The target is a PIN domain-containing protein from Pseudomonadota.

Target sequence: MIRVVYWDSDAFLALINEDKSASEMQGCNDVWAACEKGLVHIVTSTLTTAEVIHKKGTPKLDLSKRYLVSNFFRQDFISQKTLTREVAELARDVVWDSNIQPKDAVHVATCAYYRIRELHSFDSNLVKKGKINVSGFELIVQNPHGSAQSEFIVEDTKKFDG

Starting binder: SNAFIENMTKEEVEQVAAAFADAAEKRGFSEKAKKLLEEGKEAELQRFMEKHFALIAYFVRGMKPSNQRYFYRELLKALRAQ

The predicted pose of the binder on its target:
């Protein structure tokens, strides 16, 4: 049994840059440590891979971060889902039905498409929503945190491979 | 089990050491890390990293012992250069 969470680029950037408050960094570190223990699996989008180097409004990552960035997506406890046409069309519906920016809608749509109930983000506008419903599927948006909830545990993560 | 961490080049180890030195400076931990290394307390530093710098600690733990020794040497150099 394993907890599955979705991380957007801001969650990964927090680990790389170490630039959040002490409690926020502890949340990220708790999730990462749980992944190492085989208790948590992280899912993200291939959009995240493209964003993490130089997200709009942030400085480009310096060279000292290159190895960390290049290799943390290659860990067995992290799955990247390709941004397919089906997910992109769902994201478009999320934009129409909700007051959510298109880029964030990709993350939300990925959660809904793969039935992931926990979206971890530091985007205050997204976190403020708290809960998002996509065609009857409800997901919860929070900062990264280590507290497991039984309703978020799954038996197998193989469906996220690919 | 993590072959790309086990097979890191010296240049890649230097990058991780520089990343930690930068993060430690930004979070105010440089003097603590430097003191632990100067006192030969690498195990204590590793436990501190596991608590506060989980990503970097994960990579260091996966390194071969020769690369771990190289990491600590390069880290001390980077911390002293601040």
């Amino acid at each position: 049994m394993i907890r599955v969470v979705y991380w957007d680029s801001d969650a990964f950037l927090a680990l790389i840059n170490e630039d959040k408050s002490a409690s926020e960094m502890q949340g990220c570190n708790d999730v990462w440590a749980a992944c190492e223990k085989g208790l948590v699996h992280i899912v993200t989008s291939t959009l995240t891979t493209a964003e993490v180097i130089h997200k709009k409004g942030t400085p480009k990552l310096d060279l000292s971060k290159r190895y960390l960035v290049s290799n943390f997506f290659r860990q067995d406890f992290i799955s990247q889902k390709t941004l397919t046409r089906e997910v992109a069309e769902l994201a478009r519906d999320v934009v129409w039905d909700s007051n959510i920016q298109p880029k964030d809608a990709v993350h939300v749509a990925t959660c809904a498409y793969y039935r992931i109930r926990e979206l971890h983000s530091f985007d205050s506008n997204l976190v403020k929503k708290g809960k998002i419903n996509v065609s009857g599927f409800e997901l919860i948006v929070q900062n990264p945190h280590g507290s497991a909830q039984s309703e978020f545990i799954v038996e197998d993560t193989k469906k996220f491979d690919g | 089990s993590n072959a790309f961490i086990e097979n890191m080049t010296k240049e890649e180890v230097e990058q991780v050491a520089a990343a930690f030195a930068d993060a430690a400076e930004k979070r105010g931990f440089s003097e603590k890390a430097k003191k632990l290394l100067e006192e030969g307390k690498e195990a204590e530093l590793q436990r501190f990293m596991e608590k506060h710098f989980a990503l970097i600690a994960y990579f260091v733990r996966g390194m071969k012992p020769s690369n771990q020794r190289y990491f600590y040497r390069e880290l001390l150099k980077a911390l002293r250069a601040q």

All structures here, and the effect of every substitution, are computed predictions rather than measurements.

## Round 1: position 59

Problem: With the starting binder as the reference, what does leucine in place of its Phe59 do?

Solution: Predicted affinity rises, and this becomes the reference. Phe59 lay against target Tyr67, Leu68, Asn71 and Phe72; leucine keeps only Tyr67 and Asn71. Binder Phe4 and Ala19 gain packing, so the smaller side chain may let its neighbours settle closer.

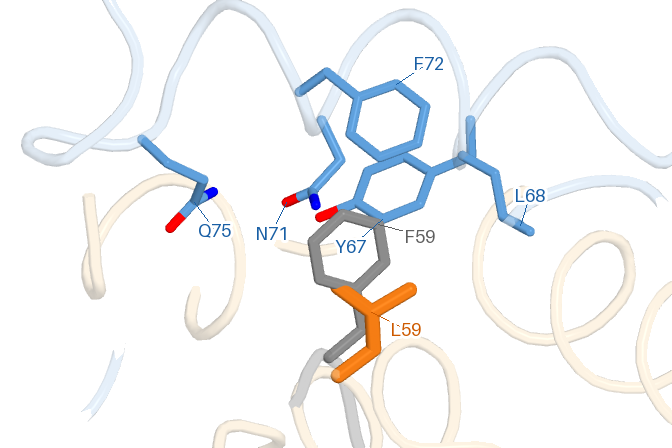
Leucine (orange) replaces binder Phe59 (gray) beside target Tyr67, Leu68, Asn71, Phe72 and Gln75 (blue). Throughout, dashed lines are the polar contacts of just the one model drawn; only those that persist from model to model count as bonds in the text.

## Round 2: positions 53 and 54

Problem: What follows from valine in place of binder Phe53 and phenylalanine in place of Ala54?

Solution: The modelled interface deteriorates sharply, so the reference stands. Phe53 rested on target Glu18, and Ala54 on Asn29 and Trp32. The variant cannot be placed reliably, leaving the cause unclear.

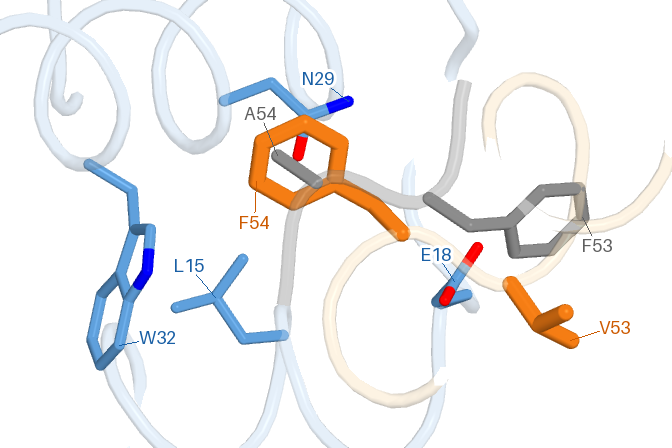
Val53 and Phe54 with target Leu15, Glu18, Asn29 and Trp32.

## Round 3: position 53

Problem: How does methionine in place of binder Phe53 fare?

Solution: Predicted affinity is essentially unchanged, and Phe53 stays. Both side chains lean on target Glu18, suggesting that this contact needs no aromatic ring.

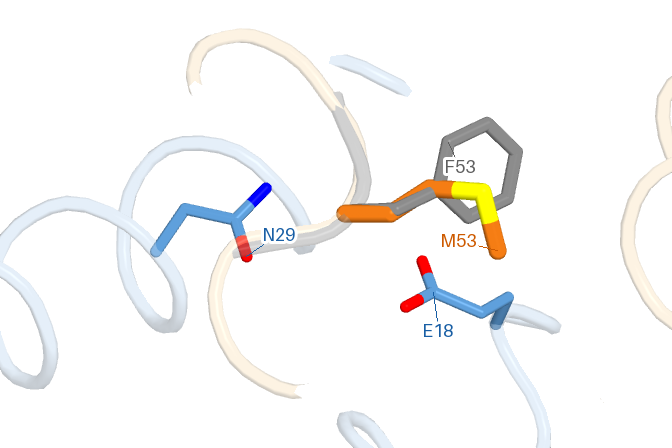
Methionine replacing Phe53, with target Glu18 and Asn29.

## Round 4: positions 8 and 58

Problem: What about alanine in place of binder Met8 and phenylalanine in place of Tyr58?

Solution: The pair is predicted to boost binding and joins the reference. Ala8 still touches target Tyr67. Phe58 gives up a hydrogen bond to target Gln75 but keeps the ring's packing against Trp32, Glu36, Gln75 and Phe77. The hydroxyl seems dispensable, though the contacts do not explain the gain.

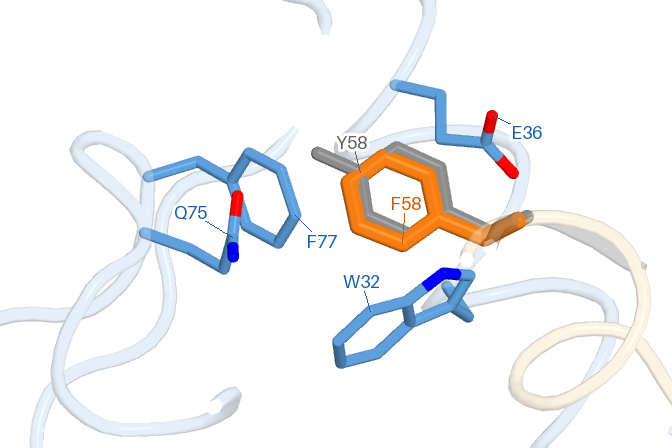
Phenylalanine replacing Tyr58, with target Trp32, Glu36, Gln75 and Phe77.

## Round 5: position 55

Problem: What does phenylalanine in place of binder Leu55 do?

Solution: The modelled interface improves, and Phe55 is carried forward. Leucine touched target Leu15, Trp32 and Phe72; the ring also reaches Leu68 and Asn71. It probably fills this largely hydrophobic pocket more completely.

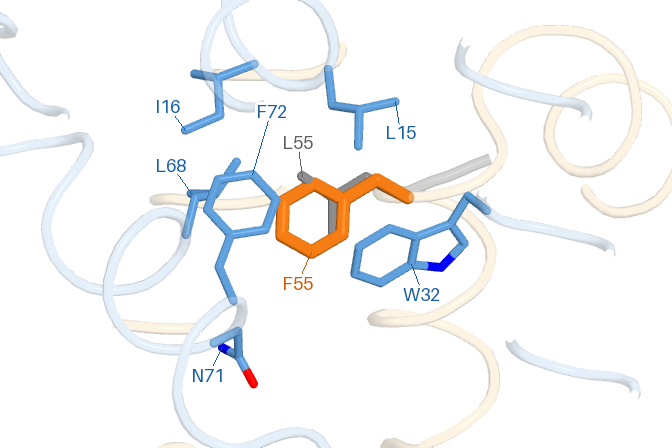
Phenylalanine replacing Leu55, with target Leu15, Ile16, Trp32, Leu68, Asn71 and Phe72.

## Round 6: position 58

Problem: How does leucine in place of binder Phe58 compare?

Solution: Predicted affinity is lower, so Phe58 stays. Leucine retains target Glu36 and Phe77 but loses Trp32 and Gln75. A broad, flat ring apparently spans this surface better than a branched chain.

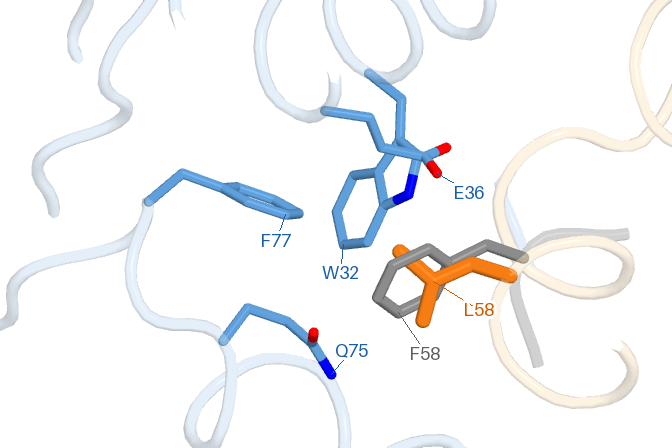
Leucine replacing Phe58, with target Trp32, Glu36, Gln75 and Phe77.

## Round 7: position 16

Problem: What happens with aspartate in place of binder Val16?

Solution: Predicted affinity falls steeply, and the substitution is discarded. Valine packed against target Tyr67, whereas aspartate hydrogen-bonds to it. Binder Phe4 and Gln15 meanwhile lose their hydrogen bonds to that tyrosine. The new bond probably cannot repay those losses and the cost of burying a charge.

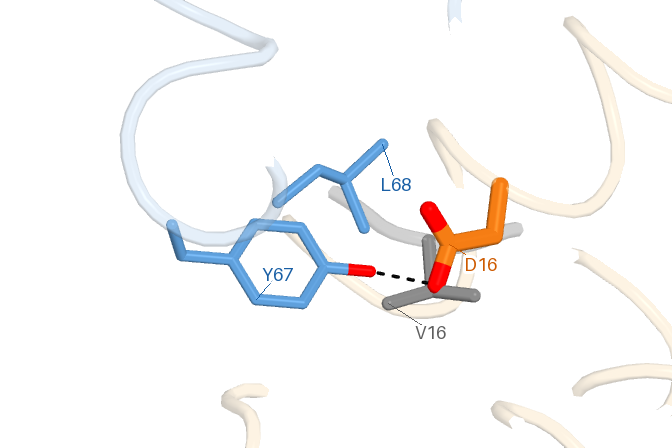
Aspartate replacing Val16, with target Tyr67 and Leu68.

## Round 8: positions 5 and 27

Problem: What comes of histidine in place of binder Ile5 and asparagine in place of Arg27?

Solution: Together they are predicted to diminish binding greatly, and neither is kept. The old residues only grazed the target; His5 now hydrogen-bonds to its Asn71, and Asn27 to its Glu18 backbone. However, binder Phe4, Ala19 and Phe58 lose some packing, and binder Lys26 approaches the like-charged target Lys65. These disturbances may outweigh the new bonds.

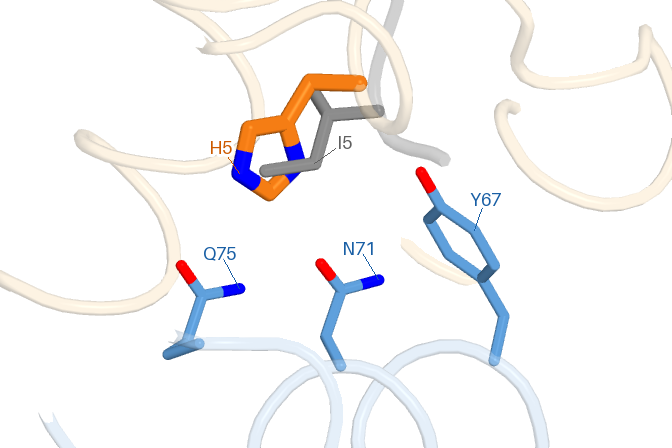
Histidine replacing Ile5, with target Tyr67, Asn71 and Gln75.

## Round 9: positions 23 and 55

Problem: What is the effect of glycine in place of binder Ala23 and asparagine in place of Phe55?

Solution: The modelled interface deteriorates, and the reference holds. Gly23 all but loses alanine's contact with target Glu18. Asn55 keeps target Leu15 and Trp32 but misses Leu68, Asn71 and Phe72. A short polar group in a greasy pocket could be responsible, as could glycine loosening its helix.

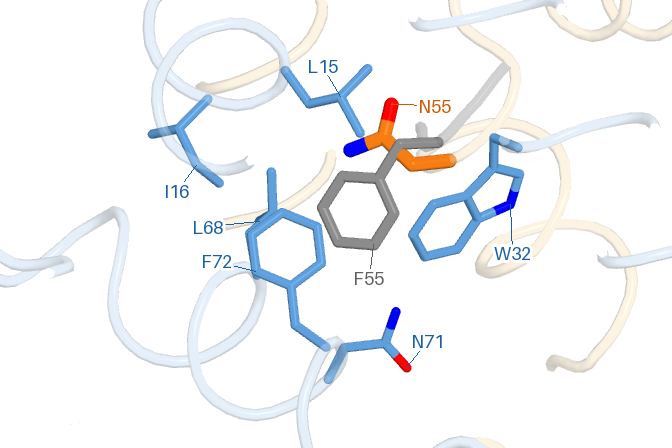
Asparagine replacing Phe55, with target Leu15, Ile16, Trp32, Leu68, Asn71 and Phe72.

## Round 10: positions 4 and 5

Problem: How does the binder fare with tyrosine in place of both Phe4 and Ile5?

Solution: Predicted affinity is far lower, and the pair is dropped. Tyr5 packs against target Asn71, which isoleucine only brushed. Position 4 keeps its packing on target Tyr67 and Arg74 but loses Ser70, Asn71 and its backbone hydrogen bond to Tyr67. The adjacent rings may compete for space.

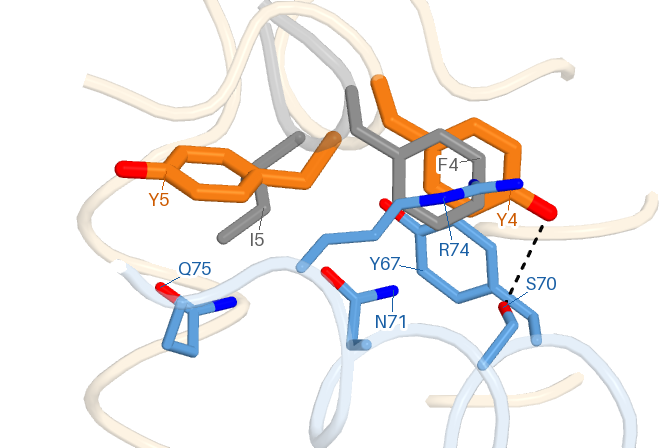
Tyr4 and Tyr5 with target Tyr67, Ser70, Asn71, Arg74 and Gln75.

## Round 11: positions 4 and 54

Problem: What about tyrosine in place of binder Phe4 with arginine in place of Ala54?

Solution: Predicted affinity rises, and both enter the reference. Tyr4 keeps phenylalanine's contacts and adds a hydrogen bond to target Arg74. Arg54 preserves alanine's contacts, reaches target Ala33 and forms a salt bridge with Glu36. Either could supply the gain. In hindsight, Tyr5 is the likelier source of trouble in round 10.

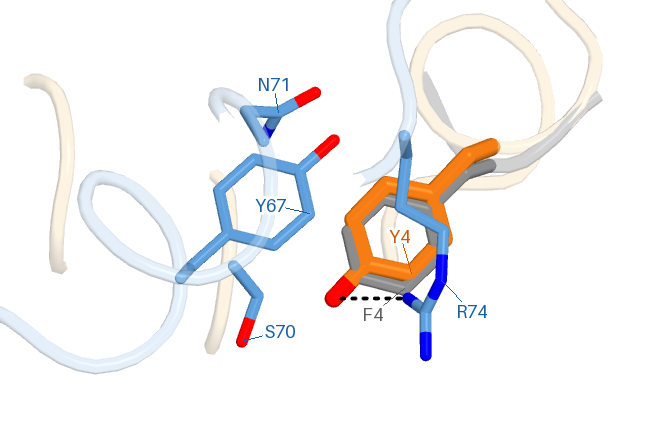
Tyrosine replacing Phe4, with target Tyr67, Ser70, Asn71 and Arg74.

## Round 12: positions 22 and 58

Problem: What follows from proline in place of binder Asp22 and leucine in place of Phe58?

Solution: The modelled interface deteriorates severely, leaving the reference as it is. Asp22 only skimmed target Lys65, while Phe58 covered the patch around target Trp32 and Phe77. No trustworthy binding arrangement emerges. Leu58 was costly alone in round 6, and proline may add to that by disrupting its helix.

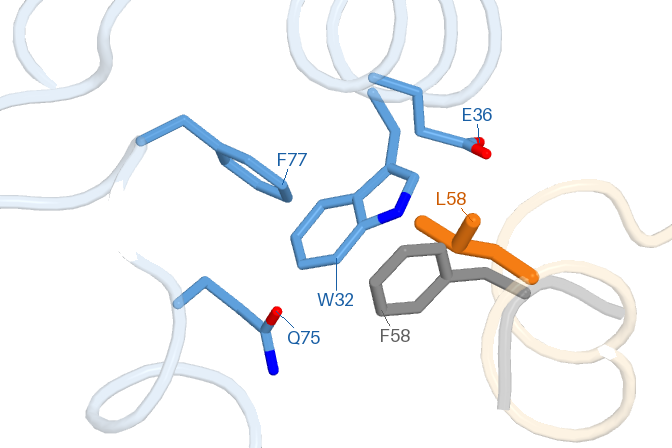
Leucine replacing Phe58, overlaid on the earlier design's pose, with target Trp32, Glu36, Gln75 and Phe77.

## Round 13: positions 23 and 55

Problem: What happens with methionine in place of binder Ala23 and asparagine in place of Phe55?

Solution: Predicted affinity falls a long way, and neither is adopted. Met23 adds target Ile16 to alanine's Glu18 contact, but Asn55 again reaches only target Leu15 and Trp32. An underfilled pocket would fit both this result and round 9, though methionine may also contribute.

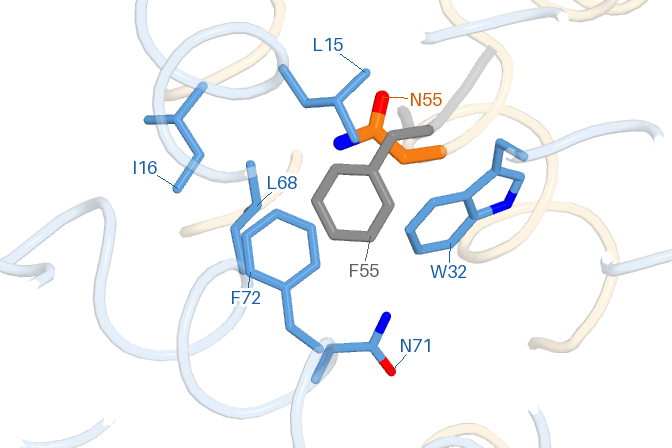
Asparagine replacing Phe55, with target Leu15, Ile16, Trp32, Leu68, Asn71 and Phe72.

## Round 14: position 55

Problem: How does tyrosine in place of binder Phe55 compare?

Solution: Predicted affinity is about the same, so Phe55 remains. Tyrosine keeps target Leu15, Trp32, Leu68 and Phe72, losing Asn71 but hydrogen-bonding to the Leu68 backbone. The pocket seems to tolerate a polar tip when a ring still fills it.

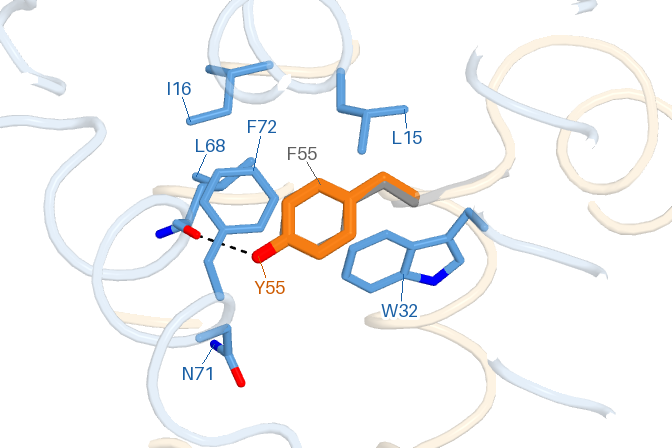
Tyrosine replacing Phe55, with target Leu15, Ile16, Trp32, Leu68, Asn71 and Phe72.

## Round 15: positions 2 and 55

Problem: What comes of histidine in place of binder Asn2 and glycine in place of Phe55?

Solution: This combination is predicted to diminish binding sharply and is set aside. His2 loses asparagine's hydrogen bond to target Gln75, and Gly55 leaves the pocket empty. Binder Tyr4, Gln15 and Val16 also lose contacts with target Tyr67, suggesting a wider loosening that cannot be pinned on either substitution alone.

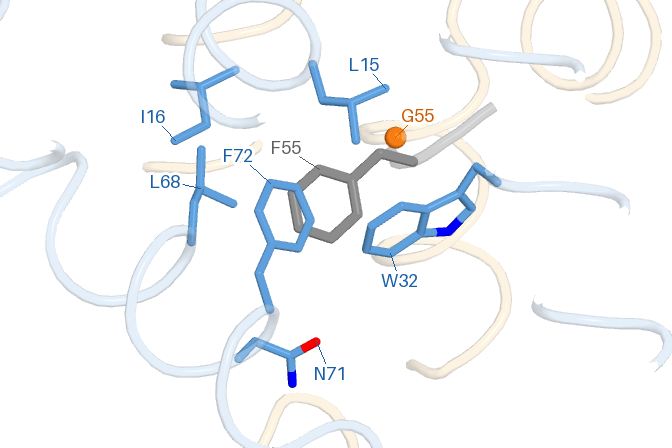
Glycine replacing Phe55, with target Leu15, Ile16, Trp32, Leu68, Asn71 and Phe72.

## Round 16: position 55

Problem: What does leucine in place of binder Phe55 do in the present reference?

Solution: Predicted affinity is lower, and Phe55 is retained. Leucine touches target Leu15, Trp32, Leu68 and Phe72 but misses Asn71. Tyrosine lost that contact without penalty, so its larger ring or its hydrogen bond presumably supplies something leucine lacks.

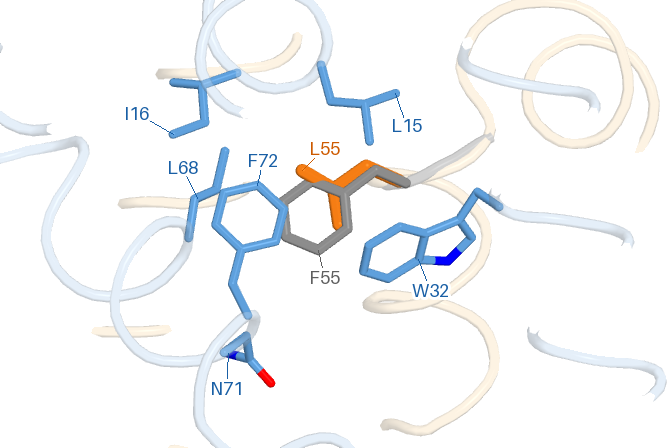
Leucine replacing Phe55, with target Leu15, Ile16, Trp32, Leu68, Asn71 and Phe72.

## Round 17: positions 4 and 12

Problem: What is the effect of glutamine in place of binder Tyr4 and methionine in place of Glu12?

Solution: The modelled interface deteriorates greatly, and the reference stands. Met12 packs against target Tyr67 as glutamate did. Gln4 still hydrogen-bonds to target Arg74 but loses Ser70, Asn71 and the backbone bond to Tyr67. The missing ring is a plausible cause, although it is not tested alone.

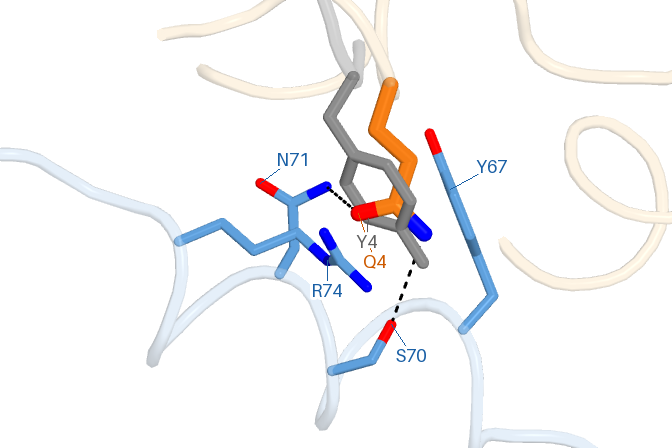
Glutamine replacing Tyr4, with target Tyr67, Ser70, Asn71 and Arg74.

## What the predictions favor

The best design comes from round 11 and carries Tyr4, Ala8, Arg54, Phe55, Phe58 and Leu59. Its predicted affinity is far higher than the starting binder's, and its interface is modelled with confidence.

Final binder: SNAYIENATKEEVEQVAAAFADAAEKRGFSEKAKKLLEEGKEAELQRFMEKHFRFIAFLVRGMKPSNQRYFYRELLKALRAQ

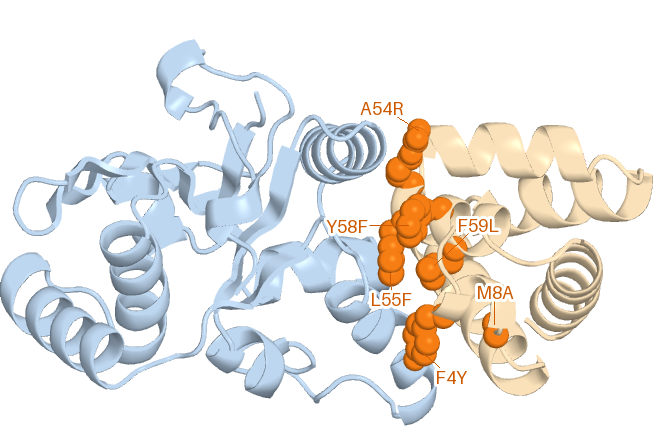
The final complex, with the target pale blue, the binder pale orange and side chains that differ from the start as orange spheres.

The predictions favor aromatic rings at binder position 55, in the target pocket of Leu15, Trp32, Leu68 and Phe72, and at 58, across Trp32 and Phe77. Leucine is preferred to phenylalanine at 59. Around target Tyr67, they favor a ring at binder position 4, nonpolar valine at 16, and intact hydrogen bonds from residues 4 and 15. Target Glu36 pairs with binder Arg54 and Arg61, though neither is tested alone.

The modelled results argue against smaller side chains at 55 or 58 and aspartate at 16. Less certainly, they also disfavor rings at 5 and proline at 22. New hydrogen bonds tend not to pay when established packing is lost.